# A nanobody against a Chryseobacterium plasmid stabilization protein

The target is a plasmid stabilization system protein from the Chryseobacterium group.

Target sequence: MGCKAIISPVAKFNVREAVAYYKKVASLKVAQNFVKDYELTLQTILRSPFFQIYYKDFRGLPFKKYPYVIFYQIDEEQKLIYVKGVFHGRQNTSKRPV

Starting nanobody, numbered sequentially: QVQLAESGGGLVQAGGSLRLSCAASGRTDGIMLMGWFRQAPGKERDFVAGIFVQGGITYYADSVKGRFTITRDNYKNTLYLQMDSLKPEDTAVYYCKGIEYDEDTRKLVPVWGQGTLVTVSS

Predicted structure:
């Protein structure tokens, strides 16, 4: 029995902002591919959540194609994955590649 | 290429306060998380507090919640830990840690400072 994801309001906002960004600076297709990369990354976490510990309570998994990272925590008893943020690897949006 | 330098450690009596600083230099725009860890003699490094650089969301170990406050100054690229109501069990070497995103490999890479000693006497 695999884990289920709980997406925080912050993480939902992060994804919506990324989608809007790619629609604006590139295309709808690029934004759709971002969503696919996000979903693939999330599925990887749900299947194998105990990788890549960076803090005792926090883990992060980079996307395969886009320069973003999912940060999450695990509730082992309830088999829940709390997605806490979805962030671009660089702080300054003016330097982000399309 | 990111370098982290801690300062502000010292000797303080129980109930006292200290403020630690961690100055980040080099290519700092790839730092995604920053945090504080501590290591008491003979023990493993334990998480103390962390902050997401984007959005400023903070997290604390249960043992320090309500006593310690993590903040970050974006202009100075400096992380702070305000430690109030200090206890003898807070005695440890405190380390600054950053998590850097490497664009070329698409991996997260930890960076550590050298540590600063905090001693809390009873």
């Amino acid at each position: 029995m695999g884990c289920k994801a709980i997406i925080s309001p912050v993480a939902k906002f992060n994804v919506r902002e990324a989608v809007a960004y790619y629609k604006k600076v590139a295309s709808l297709k690029v934004a759709q591919n971002f969503v696919k990369d996000y979903e693939l990354t999330l599925q990887t976490i749900l299947r194998s959540p105990f990788f890549q510990i960076y803090y005792k309570d926090f883990r992060g998994l980079p996307f395969k194609k886009y320069p973003y990272v999912i940060f999450y925590q695990i509730d082992e008893e309830q088999k829940l994955i709390y997605v806490k943020g979805v962030f671009h690897g660089r702080q300054n949006t003016s330097k982000r590649p399309v | 290429q990111v370098q982290l330098a801690e300062s502000g450690g010292g000797l303080v009596q129980a109930g006292g306060s200290l403020r630690l600083s961690c100055a980040a230099s080099g290519r700092t725009d790839g730092i995604m998380l920053m945090g504080w860890f501590r290591q008491a003699p003979g023990k493993e490094r334990d998480f103390v507090a962390g902050i997401f650089v984007q959005g400023g969301i903070t997290y604390y170990a249960d043992s320090v919640k309500g006593r310690f406050t993590i903040t970050r100054d974006n202009y100075k690229n400096t992380l702070y830990l305000q430690m109030d109501s200090l206890k003898p069990e807070d005695t440890a070497v405190y380390y600054c840690k950053g998590i850097e995103y490497d664009e070329d490999t698409r991996k997260l890479v930890p960076v550590w400072g050298q540590g600063t000693l905090v001693t809390v006497s009873s």

However plausible, the structures and binding effects described here are computed rather than measured.

## Around the target's Y55 and F71

Against the starting design, our reference, M32V+I99M ranks far worse. M32 in CDR1 lies across the target's V69, F71, F87 and G89, whereas valine reaches only F71 and G89. In CDR3, M99 keeps the target's Y54 but loses Y55. Hydrophobic coverage shrinks at both sites, so either change could be responsible.

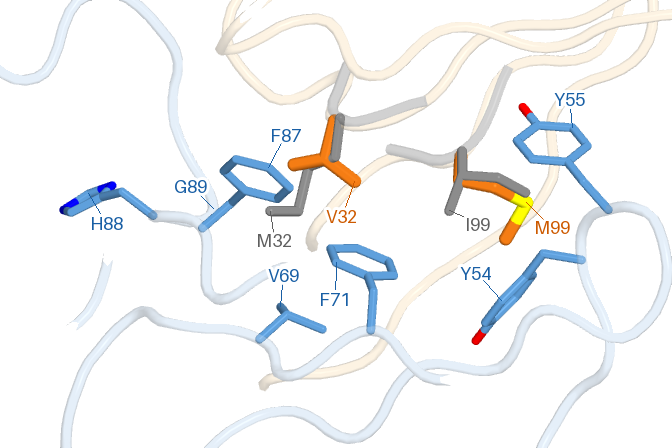
M32V+I99M near target Y54, Y55, V69, F71 and F87, with old side chains gray, new ones orange and target residues blue. The close-ups each come from a single predicted structure, whose polar contacts are dashed; only those that persist from model to model count as bonds in the text.

L108Y greatly reduces predicted binding. This CDR3 leucine nestles among the target's Y54, G60, V69 and F71, and with tyrosine the nanobody cannot be placed reliably. The site probably cannot accommodate a rigid ring with a polar tip.

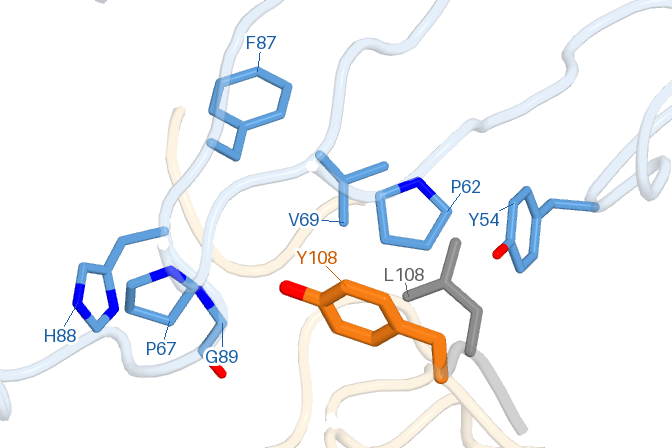
L108Y with target Y54, P62, P67, V69 and F87.

With M34T, predicted affinity is much lower, and the pose is again uncertain. M34 in CDR1 hydrogen-bonds to the target's Y55 through its backbone, which threonine could also do, so contacts explain little. The side chain may support the nanobody's own fold.

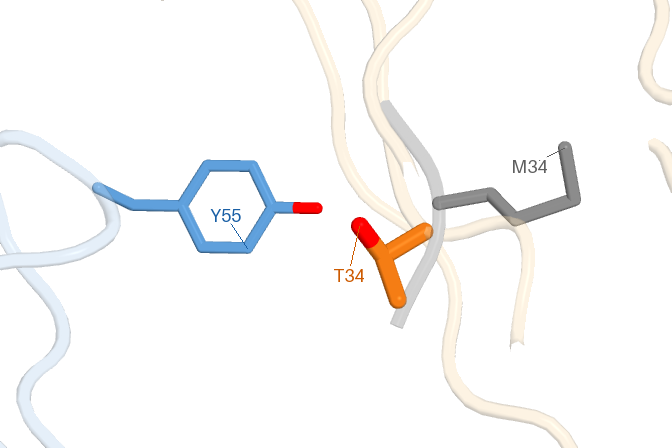
M34T, laid onto the reference pose, beside target Y55.

I57D+Y59H ranks better and becomes the reference. In CDR2, position 57 gives up the target's V10 and now grazes Y55 and K84, bringing a negative charge near the lysine. H59 keeps the tyrosine's contact with the target's F58 and adds Y55. Either change may contribute.

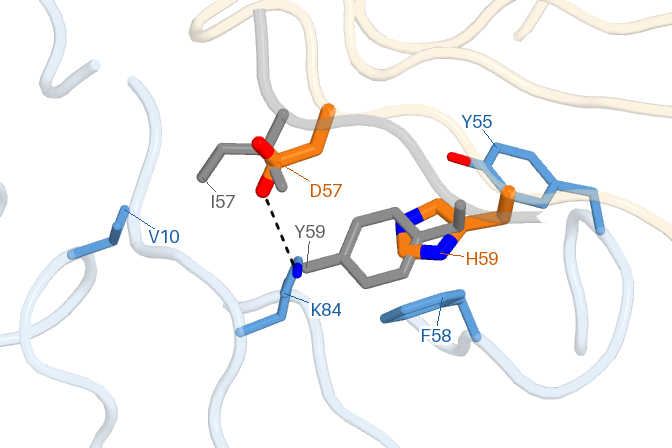
I57D+Y59H with target V10, Y55, F58 and K84.

Predicted binding is sharply reduced for L33I+H59Y. Position 33 in CDR1 still meets the target's Y55 and F71, and position 59 still meets Y55 and F58. The partners are unchanged, leaving the loss unexplained, although isoleucine's branching or tyrosine's bulk could spoil the fit.

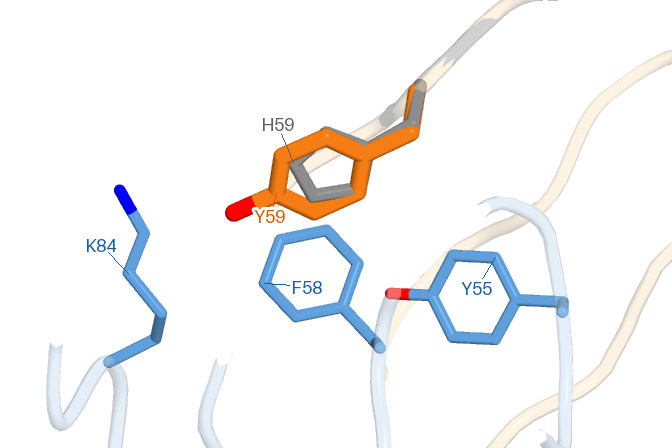
H59Y with target Y55, F58 and K84.

## The target's F87 to Q91 stretch

D57G+Y101I ranks far worse. Glycine removes the binder's acid near the target's K84 and makes no lasting contact. In CDR3, Y101 spans the target's P67, V69 and G89, but isoleucine retains only G89. Both losses could matter.

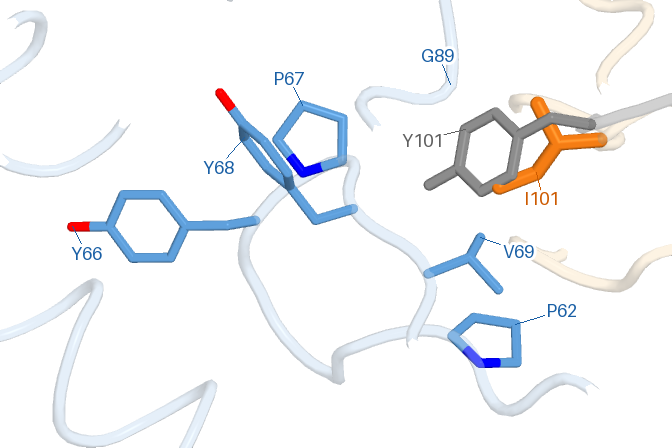
Y101I with target P62, P67, V69 and G89.

M34I+Q54V gives much lower predicted affinity. In this reference M34 only brushes the target's Y55, while Q54 in CDR2 rests against the target's F87 and hydrogen-bonds to the H88 backbone. Valine's side chain cannot make that bond, and position 34 has already proved sensitive. With no dependable pose, the two effects cannot be separated.

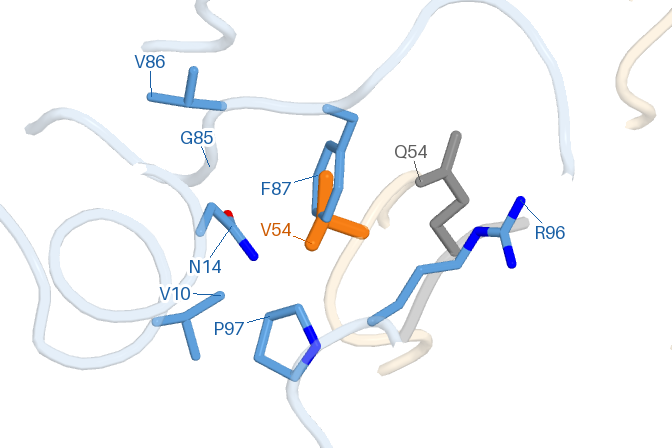
Q54V, laid onto the reference pose, near target N14, F87 and R96.

G30Y improves predicted binding and is carried forward. The CDR1 glycine hardly reaches the target's G89 and R90, whereas tyrosine lies against R90, a favorable partner for an aromatic ring. The binder's R27 also stops crowding that like charge. These gains apparently outweigh the loss of backbone hydrogen bonds from the binder's T28 and I31 to the target's Q91.

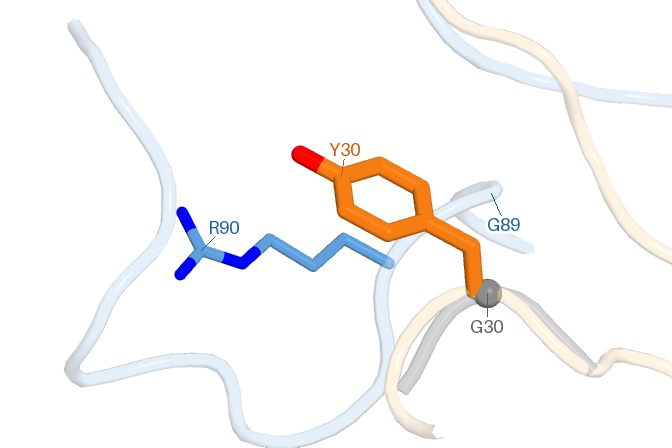
G30Y beside target G89 and R90.

## Y55 and the neighboring surface

I51L leaves predicted binding essentially unchanged, so the reference stands. I51 in CDR2 makes a backbone hydrogen bond to the target's Y55, which leucine merely skims. That bond seems to count for little.

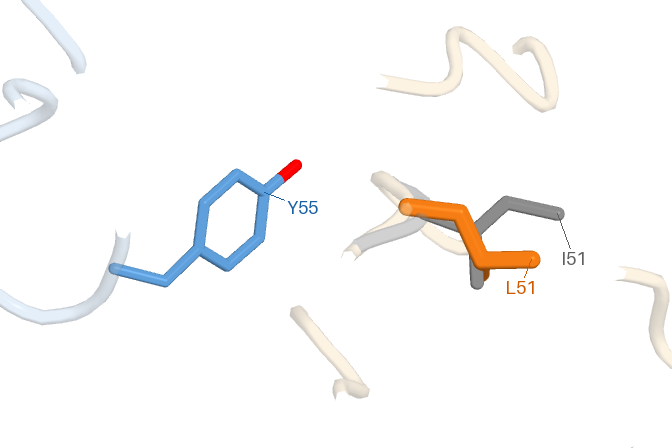
I51L beside target Y55.

L33A ranks worse. Alanine still touches the target's Y55 but falls short of F71, probably leaving a gap where leucine filled the space between the rings. Relief of a like-charge approach between binder K65 and target K56 does not compensate.

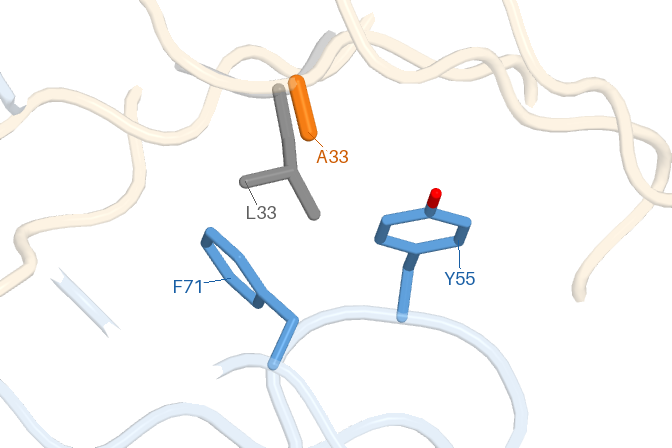
L33A with target Y55 and F71.

For Y101L, predicted affinity is lower. Leucine keeps the target's P67, V69 and G89 and even adds P62, so lost partners are not the explanation. A flat ring may simply match this surface better than an aliphatic chain.

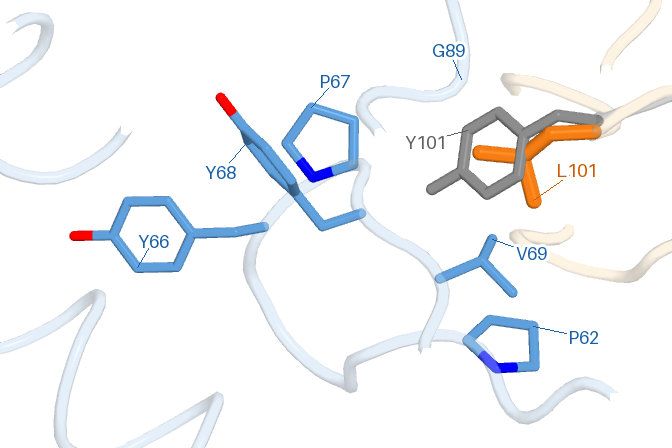
Y101L with target P62, P67, V69 and G89.

H59K reduces predicted binding. Lysine keeps the target's F58 and forms a salt bridge with the target's D57. Among other gains, the binder's D62 pairs with target K56, and Q54 regains its bond to the H88 backbone. However, the binder's K97 loses its hydrogen bond to the target's Y54 backbone, and L108 leaves G60. Exposed salt bridges often gain little against water, and may not repay these CDR3 losses.

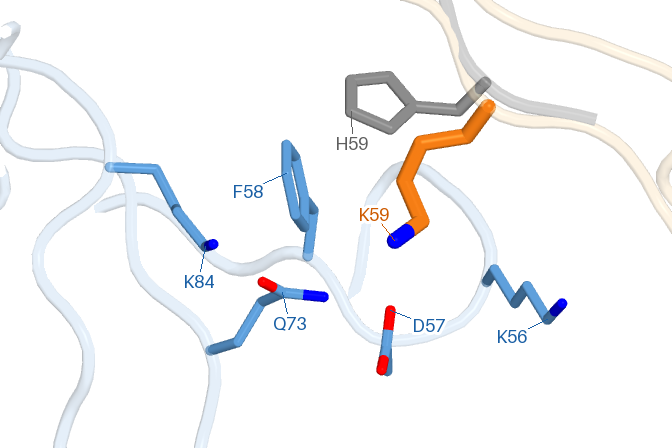
H59K with target K56, D57, F58 and K84.

## The target's lysines and the aromatic face

I99V+R106L ranks better, giving a new reference. Valine preserves the contact with the target's Y54. In CDR3, L106 gives up arginine's hydrogen bonds to the target's K65 and Y66 backbone but stays against K65, with no positive charge beside that lysine. The binder's L33 and P110 now reach Y54, H59 hydrogen-bonds to Y55, and binder K65 no longer crowds target K56. Closer seating and less repulsion are plausible causes, though neither change is tested alone.

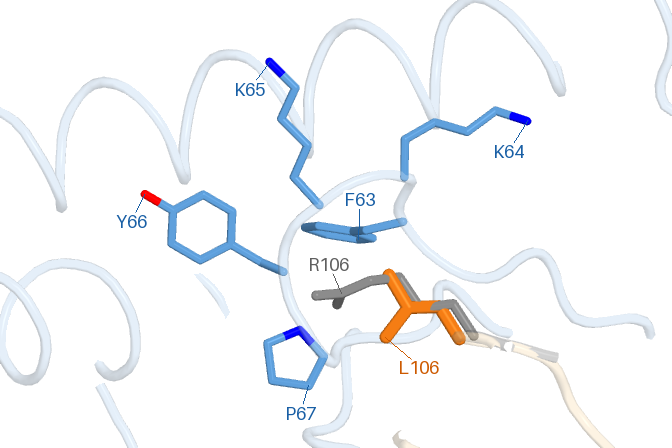
R106L with target K64, K65, Y66 and P67.

Predicted affinity is lower with D57L. The binder's aspartate by now forms a salt bridge with the target's K84, while leucine only grazes Y55. The binder's F52 also loses K84, P110 loses Y54, and binder K65 again approaches target K56. This single change suggests that the acid helps seat the surrounding interface.

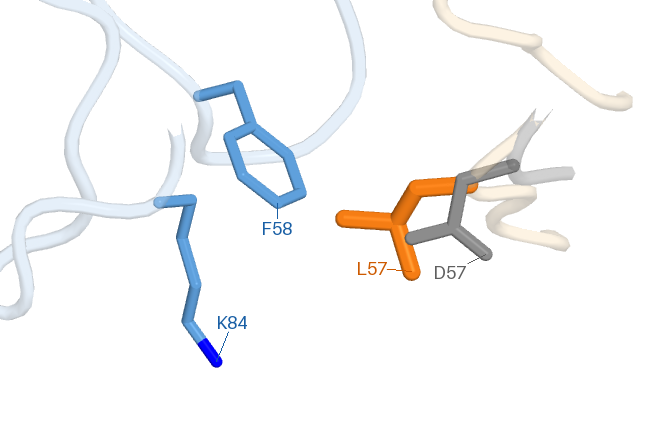
D57L with target F58 and K84.

Q54L+L108Q ranks far worse. The binder's Q54 had rested on the target's F87, and L108 among Y54, G60, V69 and F71, but the mutant has no trustworthy pose. Burying a polar amide at 108 is probably costly, though position 54 may share the blame.

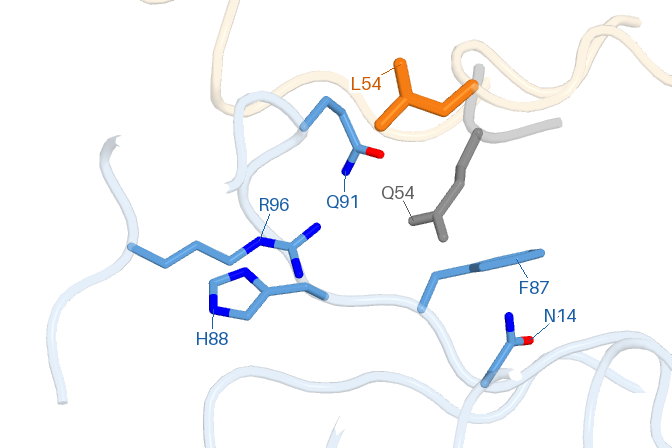
Q54L, laid onto the reference pose, near target F87, H88 and Q91.

With M32V+L33G, predicted binding is greatly reduced. The original side chains together cover the target's Y54, Y55, V69, F71, F87 and G89. The mutant docks differently, with V32 against the target's I6 and L80 and G33 faintly contacting Q78 and L80. Trimming both seems to remove the anchor for the original pose.

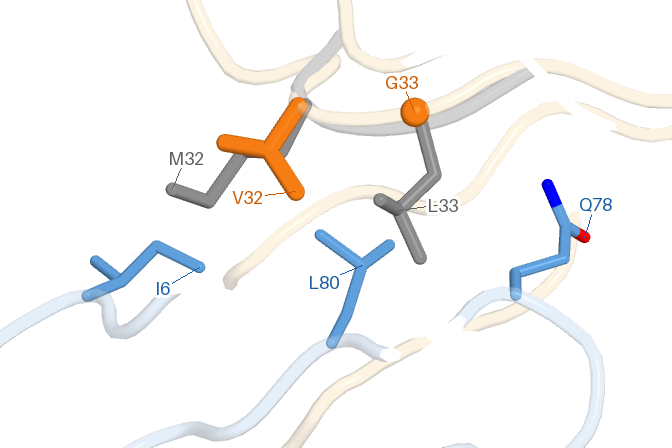
M32V+L33G near target I6, Q78 and L80, with the old binder laid onto the new pose.

## Where CDR1 and CDR2 meet the target

Y30F ranks about level with the reference and is not kept. Phenylalanine lies against the target's R90 as tyrosine does, suggesting that the ring matters and the hydroxyl is dispensable.

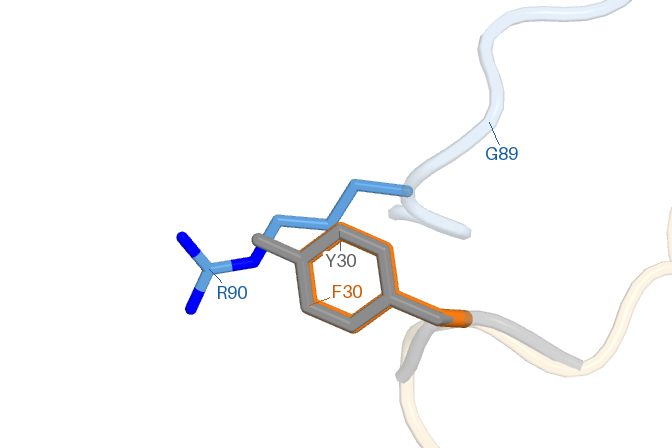
Y30F beside target G89 and R90.

Predicted affinity hardly moves with I51Q, and the reference stays. As with leucine, the backbone bond to the target's Y55 fades to a slight contact. The binder's L33 also loses Y54, and F52 and D57 fit less closely against K84, although no loss of the salt bridge appears. Position 51 seems to accept polar and nonpolar side chains alike.

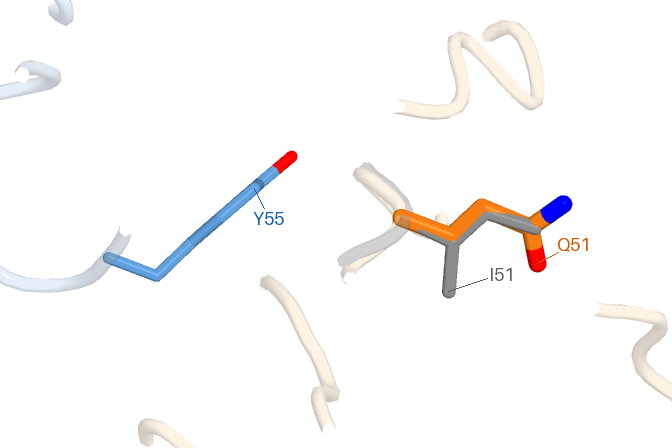
I51Q beside target Y55.

F52W+V53K gives far lower predicted affinity. In CDR2, F52 contacts the target's Y55, F58, F71, K84 and F87, with a backbone hydrogen bond to Y55. Tryptophan loses that bond, K84 and F87, while K53 touches the target's Q91 as valine did. The binder's I51 bond to Y55 and D57 salt bridge to K84 also disappear. The larger ring may displace the loop, though the added positive charge could contribute.

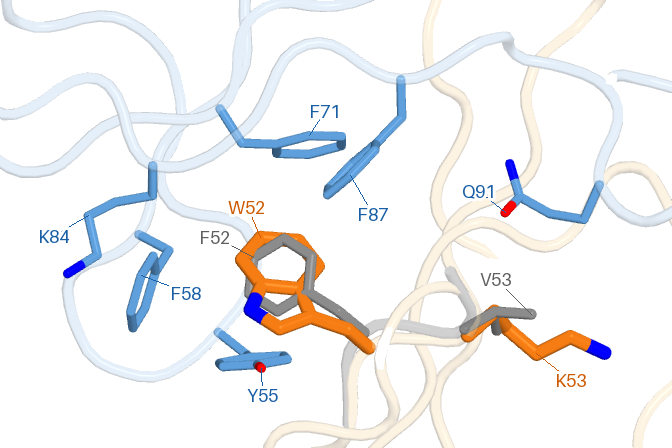
F52W+V53K with target Y55, F58, F71, K84, F87 and Q91.

## The interface as a whole

The best design carries G30Y+I57D+Y59H+I99V+R106L. It ranks far better than the start, and its interface is predicted with confidence.

Final sequence: QVQLAESGGGLVQAGGSLRLSCAASGRTDYIMLMGWFRQAPGKERDFVAGIFVQGGDTHYADSVKGRFTITRDNYKNTLYLQMDSLKPEDTAVYYCKGVEYDEDTLKLVPVWGQGTLVTVSS

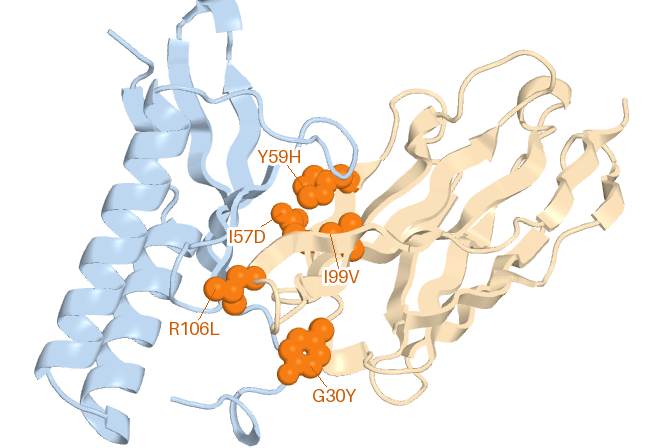
The final complex, with the target pale blue, the binder pale orange and side chains that differ from the start as orange spheres.

The predictions favor close hydrophobic coverage of the target's Y54, Y55, F58, V69, F71 and F87. The binder supplies this through M32, L33, F52 and L108, with framework F37 and F47 against Y55 and Y101 across P67, V69 and G89. Leucine is preferred to alanine at 33, and tyrosine to leucine at 101. M34 is worth keeping, while position 51 is permissive.

Around this center, the predictions favor an aromatic ring at binder position 30 against the target's R90, an acid at 57 facing K84, and histidine at 59 beside Y55 and F58. Valine at 99 and leucine at 106 are favored as a pair. Throughout, the binder's D29 at R90 and K97 at the Y54 backbone are untested by mutation but remain in the final interface.

The predictions argue against shortening the central hydrophobic side chains or introducing tyrosine at 108 or lysine at 59. Paired changes also caution against a larger ring at 52, a polar residue at 108 and extra positive charge facing this basic surface.